A nanobody against a WbuC cupin protein

A tyrosine in a surface loop is the landmark of this site, an aromatic ring among many charged side chains. It belongs to the target, a cupin fold metalloprotein (WbuC cupin domain-containing protein) from unclassified Spirochaetota. The binder is a nanobody of 125 residues. Every structure and binding effect described here is computed rather than measured.

Target sequence: MDDYQIISFRTINDLISSAKRSPRLRRNLNLHEPEDVIQRFLNAMTPGTYVRPHRHMNPPTAETFIVLRGRVAVVFFDDFGNITGYQDLGEKCEGKGIDLKPEIWHSVICLKDAVLFEVKQGPYRPETAKEFAEWAPPEDDVKVKDYLRYVIEKIGG

Starting binder: QVQLVESGGGSVQAGGSLRLSCVASGDTFDIKLMGWFRQAPGKEREGVAALITSNGKAYYADSVKGRFTVSLDNAKNTVYLQMNSLKPEDTALYYCAATEDDRLSNLFGGEVDYWGQGTQVTVSA

The two are predicted to dock like this:
């Protein structure tokens, strides 16, 4: 076992390729073990992927991510599902990453094939689930395509 | 690309046992996580149990911990759910799930690549 691993252009390129083949159009790569107290992972996304609006309250968990490749928009919502703002991050954007407090309803829209580096509190436990927004369709719902289009239109896409 | 077929569902009285099977076929080489979900009428699908395919380490929802056991037979590309001490609230349509994603929270959140059609489990009082 090596003492370190490199997050290389090959790592990033291979993960994007895997995300494109995924039925969900995204793919995670852990840099940690489930027992580690600090979760670190890469998240590759391609346009069309649907991240259901959610927040991290069980337990309250802060989340930070940096865009290593491509471009995404983080979209914010109030408790009723109204879009309250968004931040474009990555290539050709002023912002390159974001630090989110736990109670913030958000989603991530992929604008250009992207890889995010994400950090969250660990260790992993099944009861520490994302709290999904009831006003947004579940991932496999027939309404997802129309909902995703609506969100993209609201953020100027 | 990957097909999942569940079997072993049925009706049983409270306190009974059932064993569900899920056979994976197709391009299964890259599957990193497999698991079981259930959906009771009028509720969203919820994660029940999952395992890491490379080492067999298993994780369980609190509601089934100690009663259910998930296991994998790599030679047969089959994941099992042994359900003991069944309760009426375990009644649901049970789905097998698999993903090439390696993040357990994604799996338990229902962010998976492949779903089976489901097998019904009914537990009578």
């Amino acid at each position: 076992m090596d003492d370190y691993q490199i997050i290389s252009f090959r790592t990033i390129n291979d993960l994007i390729s895997s995300a494109k083949r995924s039925p969900r159009l995204r793919r995670n790569l852990n840099l940690h073990e489930p027992e580690d107290v600090i979760q670190r992972f890469l998240n590759a996304m391609t346009p069309g992927t649907y991240v259901r609006p959610h927040r991290h309250m069980n337990p309250p968990t802060a989340e930070t991510f940096i865009v290593l490749r491509g471009r995404v928009a983080v979209v914010f919502f109030d408790d009723f599902g109204n879009i309250t703002g968004y931040q474009d991050l990555g290539e050709k954007c002023e912002g390159k990453g974001i630090d989110l407090k736990p109670e913030i309803w958000h989603s991530v829209i992929c604008l250009k094939d992207a890889v995010l580096f994400e950090v969250k509190q660990g260790p992993y436990r099944p009861e520490t689930a994302k709290e999904f927004a009831e006003w947004a369709p579940p991932e496999d719902d027939v309404k997802v395509k129309d909902y995703l289009r609506y969100v993209i239109e609201k953020i100027g896409g | 690309q990957v097909q999942l077929v569940e079997s072993g569902g049925g009706s049983v009285q409270a306190g009974g046992s059932l064993r569900l099977s899920c056979v994976a076929s197709g391009d299964t080489f890259d599957i990193k996580l497999m698991g079981w979900f259930r959906q009771a009428p009028g509720k969203e699908r919820e994660g029940v149990a999952a395992l890491i395919t490379s080492n067999g380490k298993a994780y369980y929802a609190d509601s089934v911990k100690g009663r259910f056991t998930v296991s994998l037979d790599n030679a047969k590309n089959t994941v099992y759910l042994q359900m003991n001490s069944l309760k009426p609230e375990d009644t649901a349509l049970y789905y097998c799930a698999a993903t090439e994603d390696d993040r357990l929270s994604n799996l338990f959140g229902g962010e998976v690549d492949y779903w089976g059609q489901g097998t019904q489990v009914t537990v009578s009082a």

Residues are numbered sequentially along each chain, with no antibody scheme. In the starting model, the binder's CDR3 lies along target N28 to N30, reaches the tyrosine, Y124, and sets acidic side chains against target R24, R26 and R27. CDR2 and the framework add further contacts.

If D101H is introduced into CDR3, the predicted verdict is a large impairment of binding. The aspartate forms a salt bridge with target R24, rests against N28 and hydrogen bonds to its backbone. The histidine variant cannot be placed reliably, so its contacts are unknown, but a mostly neutral ring is probably a poor replacement for a carboxylate beside arginine. The starting design remains the running best.

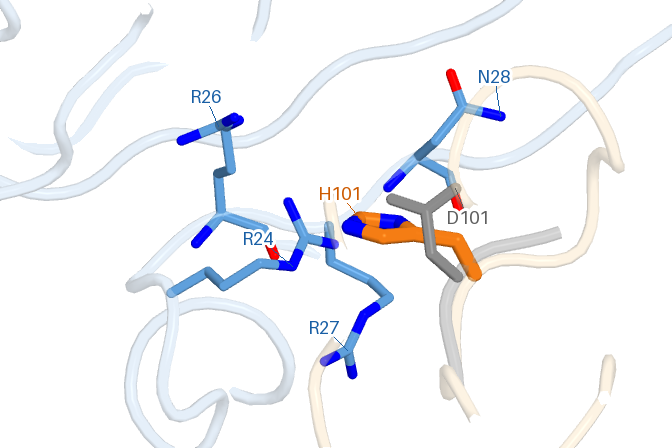
D101H laid onto the earlier design's pose near target R24, R26, R27 and N28, with the old side chain gray, the new one orange and target residues blue. Throughout, dashed lines are the polar contacts of just the one model drawn; the text counts only contacts that most of the models share.

Computationally, the binder carrying D102T binds far less favorably than the running best. Binder D102 lies against target L29 and N30 and hydrogen bonds to N28 and the N30 backbone. Threonine yields no trustworthy model of the complex and is not kept. Its short, branched side chain may be unable to reproduce the carboxylate's hydrogen bonds.

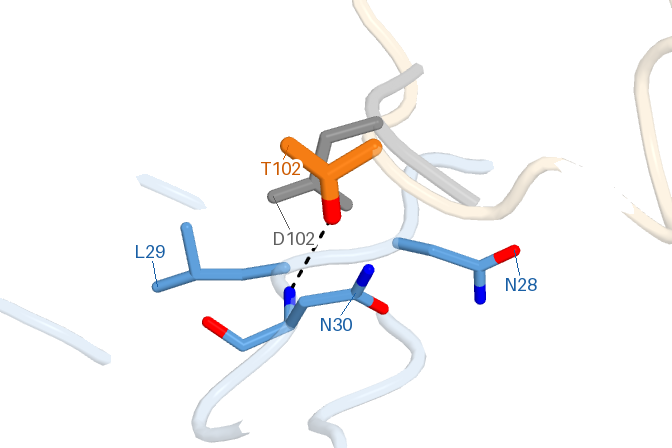
D102T beside target N28, L29 and N30.

The predicted effect of R103L is improved engagement of the target. This CDR3 arginine touches target N28 and F41, but holds its positive charge near K120 and K130. Leucine retains the F41 contact without that charge, and binder D101 gains a salt bridge to target R27. Relief of repulsion, with a nonpolar side chain against the aromatic ring, is a likely explanation. R103L is carried forward.

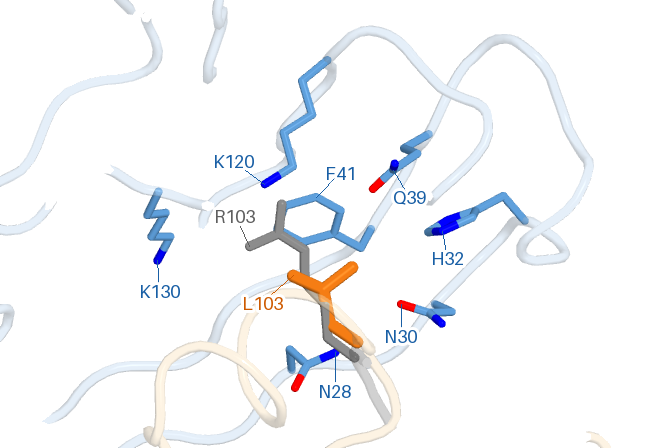
R103L among target N28, F41, K120 and K130.

Carrying G109W, the binder forms a modelled interaction weaker than that of the running best. The CDR3 glycine only grazes target F132, whereas tryptophan lies against H56, A129, K130 and F132 and hydrogen bonds to the T128 backbone. These added contacts do not explain the decline. The loop may need the small size or backbone freedom of glycine, which stays.

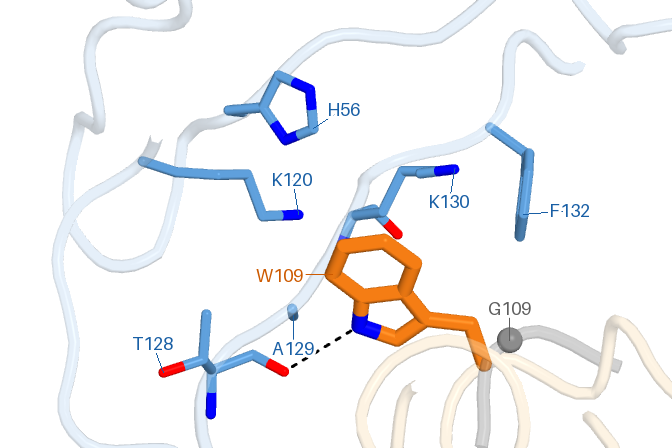
G109W near target H56, T128, A129, K130 and F132.

The binder is next altered by I52K, and its predicted grip loosens. In CDR2, isoleucine brushes target P34, while lysine forms a salt bridge with E33. Packing shifts elsewhere: binder Y59 loses target Y124 and binder D102 loses L29, while binder D62 and E111 come against the like-charged target E127 and E139. The new ion pair apparently does not repay these changes, and isoleucine is retained.

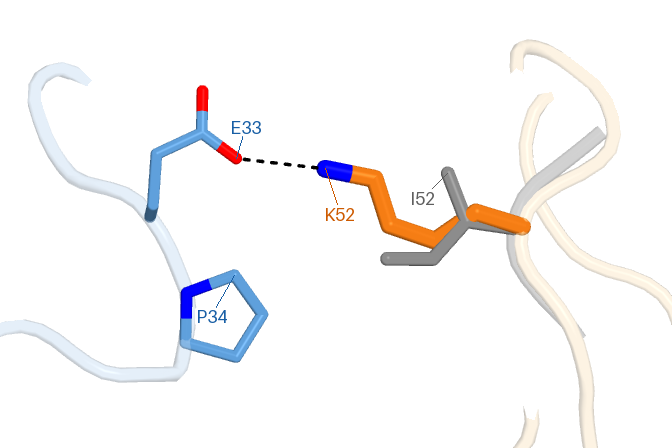
I52K beside target E33 and P34.

For K57T/Y59F/D102L/Y114H, the computed call is that binding is sharply down. In the running best, CDR2 residue K57 pairs with target E35 and its neighbor Y59 lies on target P34 and Y124. In CDR3, D102 hydrogen bonds to target N28 and N30, and Y114 touches target P23. The variant has no dependable placement and is dropped. Loss of the carboxylate at 102 is a plausible cause, given D102T, but the four substitutions cannot be separated.

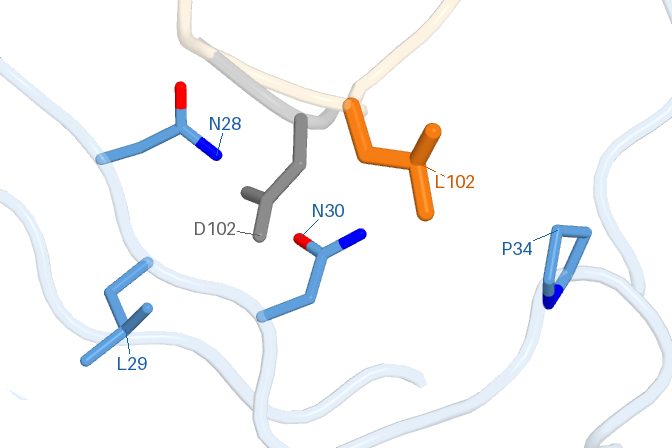
D102L laid onto the earlier design's pose near target N28, L29, N30 and P34.

If D113S is introduced, binding is expected to suffer. This aspartate, late in CDR3, forms salt bridges with target R24 and R27, hydrogen bonds to S22 and touches P23. Serine keeps only the P23 contact, and the bridge from binder E100 to target R27 also disappears. The arginines seem to need a charged partner here, so D113 stays.

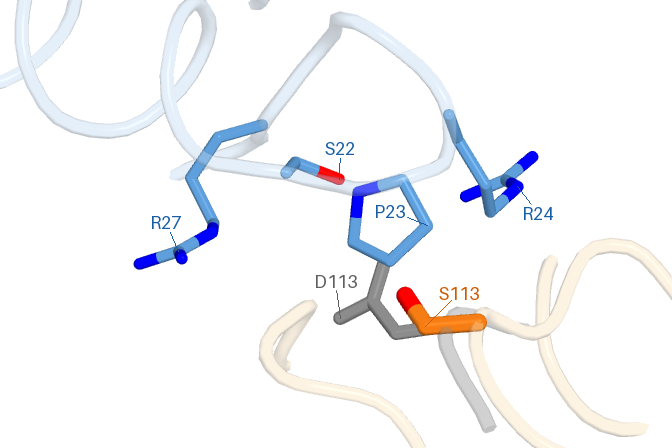
D113S near target S22, P23, R24 and R27.

In the computation, the binder carrying L103V compares very unfavorably with the running best. Valine still meets target F41 and adds N28, and the backbone of binder L104 gains a hydrogen bond to target Y124. Nothing in these contacts accounts for so large a loss. Valine is shorter and branches next to the backbone, which might strain the loop or fill the space poorly. Leucine is retained.

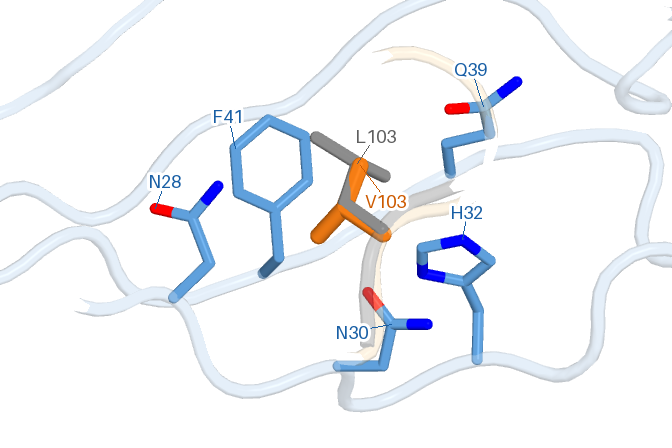
L103V among target N28, N30, H32, Q39 and F41.

The modelled effect of F108M is better engagement than in the running best. The CDR3 phenylalanine rests on target Y124 and P126, whereas methionine only skims them, so the gain is not evident from the contacts. A flexible side chain may be easier to accommodate here than a rigid ring. F108M joins R103L in the running best.

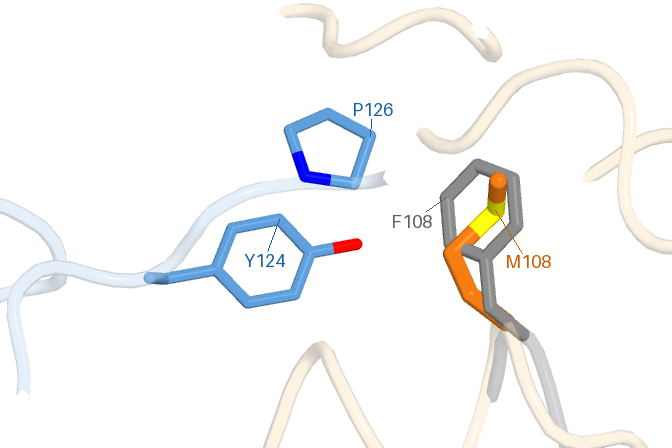
F108M beside target Y124 and P126.

Carrying T53V/E100G/D102E/L107M, the binder is predicted to interact more strongly than the running best. Glutamate at 102 preserves the contacts with target L29 and N30, and the binder backbone at 102 and 103 now hydrogen bonds to target N28. Binder Y59 gains a hydrogen bond to target E35. Glycine at 100 gives up a salt bridge to target R27, and framework E44 loses its bridge to target R52. Binder positions 53 and 107 make no lasting contact before or after. A closer backbone fit along the target strand may outweigh the lost ion pairs, although no single substitution can be credited. All four are carried forward.

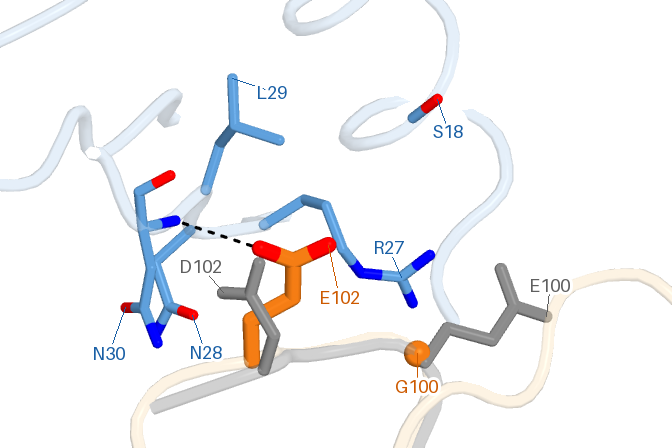
D102E and E100G near target R27, N28, L29 and N30.

The binder is then altered by L103F, and its computed grip stays about as it was. Phenylalanine keeps leucine's contact with target F41 and the backbone hydrogen bond to N28, and also reaches H32, Q39 and K120. Framework R45, however, loses its salt bridge to target D140. The site appears to have room for a larger nonpolar group without rewarding it overall, and leucine stays.

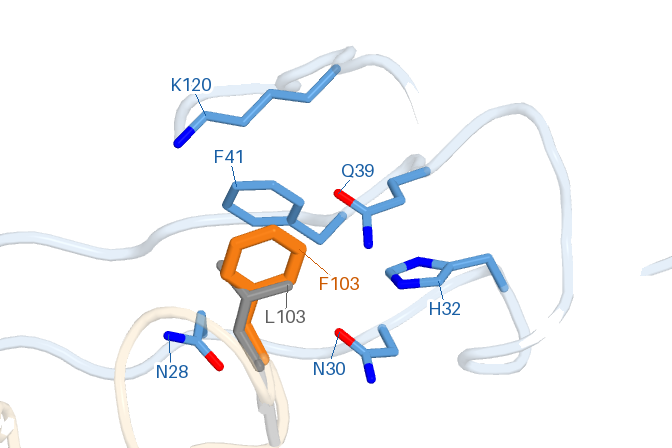
L103F among target N28, H32, Q39, F41 and K120.

For L104A, the prediction is that binding is down. This CDR3 leucine spans target P34 and Y124, while alanine reaches only Y124. Binder Y59 loses target P34 and E35, and binder E111 loses its salt bridge to target R24. New packing by binder K57, Y59 and L103 does not make up the difference. Leucine is kept; its bulk probably both covers the nonpolar surface and steadies its neighbors.

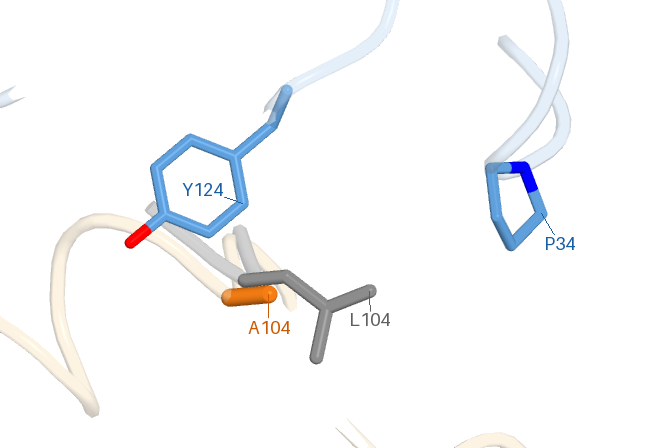
L104A with target P34 and Y124.

If E102R is introduced, the modelled verdict is severe impairment. Arginine preserves the hydrogen bonds from the binder backbone to target N28 and N30 and still touches L29. It loses the packing against N30 and the side-chain hydrogen bond to that residue's backbone. Arginine cannot accept a hydrogen bond as a carboxylate does, and it brings positive charge toward an arginine-rich stretch of the target. Either could contribute, and glutamate remains.

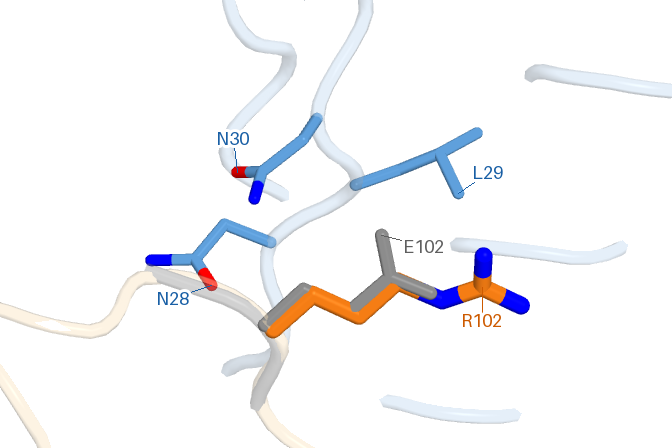
E102R beside target N28, L29 and N30.

Computationally, the binder carrying D101E binds comparably to the running best. Glutamate maintains the salt bridge to target R24 and the hydrogen bond to the N28 backbone, and adds one to the N28 side chain. The bridge to R27 is lost, as is that between binder R45 and target D140. Set beside D101H, this suggests that charge matters more here than length. The running best keeps aspartate.

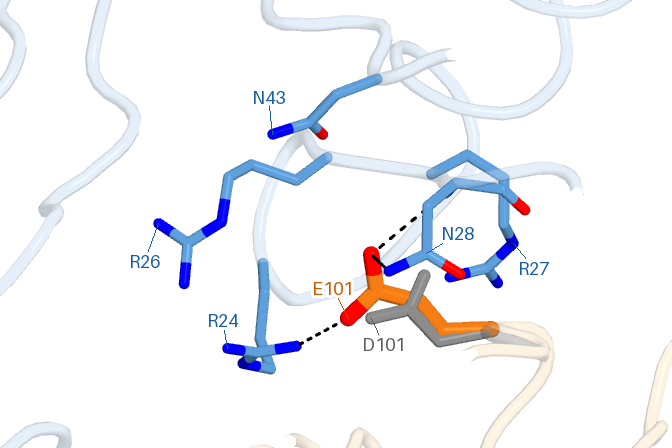
D101E near target R24, R26, R27 and N28.

The predicted effect of S105N is engagement on a par with the running best. Both side chains lie against target Y124 from CDR3, and asparagine adds a hydrogen bond to Q39. Such a bond may do little more than replace one made with water. Serine stays.

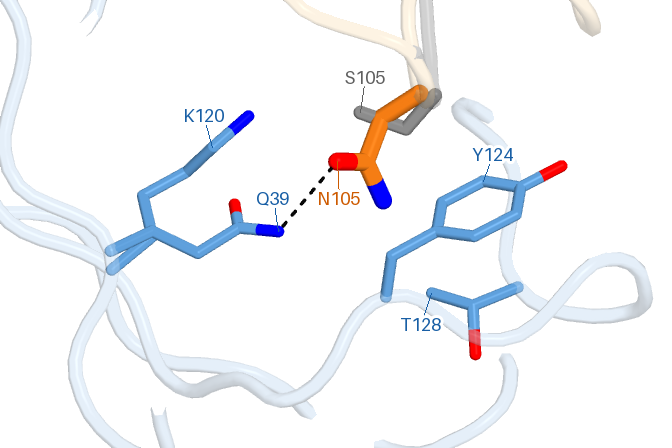
S105N among target Q39, K120, Y124 and T128.

Carrying F29S/G100E/S105D/M108F, the binder forms an interaction computed to be weaker than that of the running best. Position 29, in CDR1, has no persistent target contact with either side chain. Binder E100 regains its salt bridge to target R27, D105 pairs with target K120 and touches Y124 and K130, and F108 returns to target P126. The backbone of binder L104 gains a hydrogen bond to target Y124, while binder Y59 loses its bond to target E35. The contacts, mostly gains, leave the decline unexplained. Reversing the favorable F108M may contribute, as may disturbing CDR1, but the effects are not separable. None is kept.

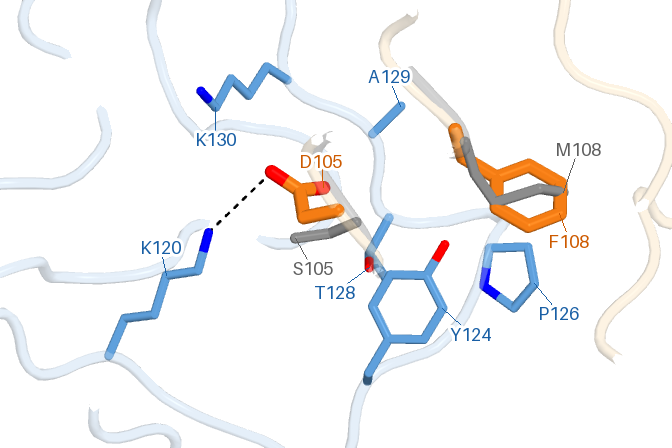
S105D and M108F near target K120, Y124, P126 and K130.

The best design overall carries T53V/E100G/D102E/R103L/L107M/F108M. It is predicted to bind far better than the starting binder, and its interface is modelled with confidence.

Final binder: QVQLVESGGGSVQAGGSLRLSCVASGDTFDIKLMGWFRQAPGKEREGVAALIVSNGKAYYADSVKGRFTVSLDNAKNTVYLQMNSLKPEDTALYYCAATGDELLSNMMGGEVDYWGQGTQVTVSA

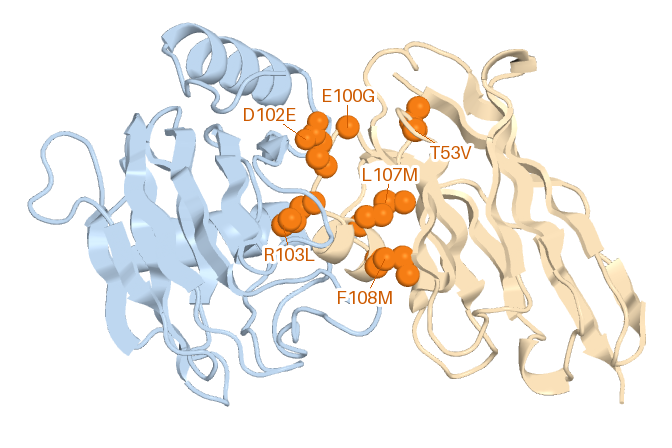
The whole final complex, with the target pale blue, the binder pale orange and the side chains that differ from the start as orange spheres.

Against this target, the predictions favor an acidic CDR3 with a short nonpolar stretch. Binder positions 101 and 113 supply carboxylates to target R24 and R27, with either acid serving at 101. Position 102 also does best with an acid, which hydrogen bonds to the target backbone at N30. Position 103 suits leucine or phenylalanine against target F41, and 104 suits leucine across target P34 and Y124. Methionine is preferred to phenylalanine at 108, and 105 accepts serine or asparagine. Binder R45, K57, Y59 and E111 support the modelled interface, although none is tested alone.

The predictions disfavor giving up the acids at 101, 102 or 113, placing arginine or valine at 103, trimming 104 to alanine, and introducing lysine at 52 or tryptophan at 109. Added salt bridges and broader packing do not reliably raise predicted affinity. The favored binder keeps its carboxylates paired, its backbone along target N28 to N30, and well-fitted nonpolar side chains on target F41, P34 and Y124.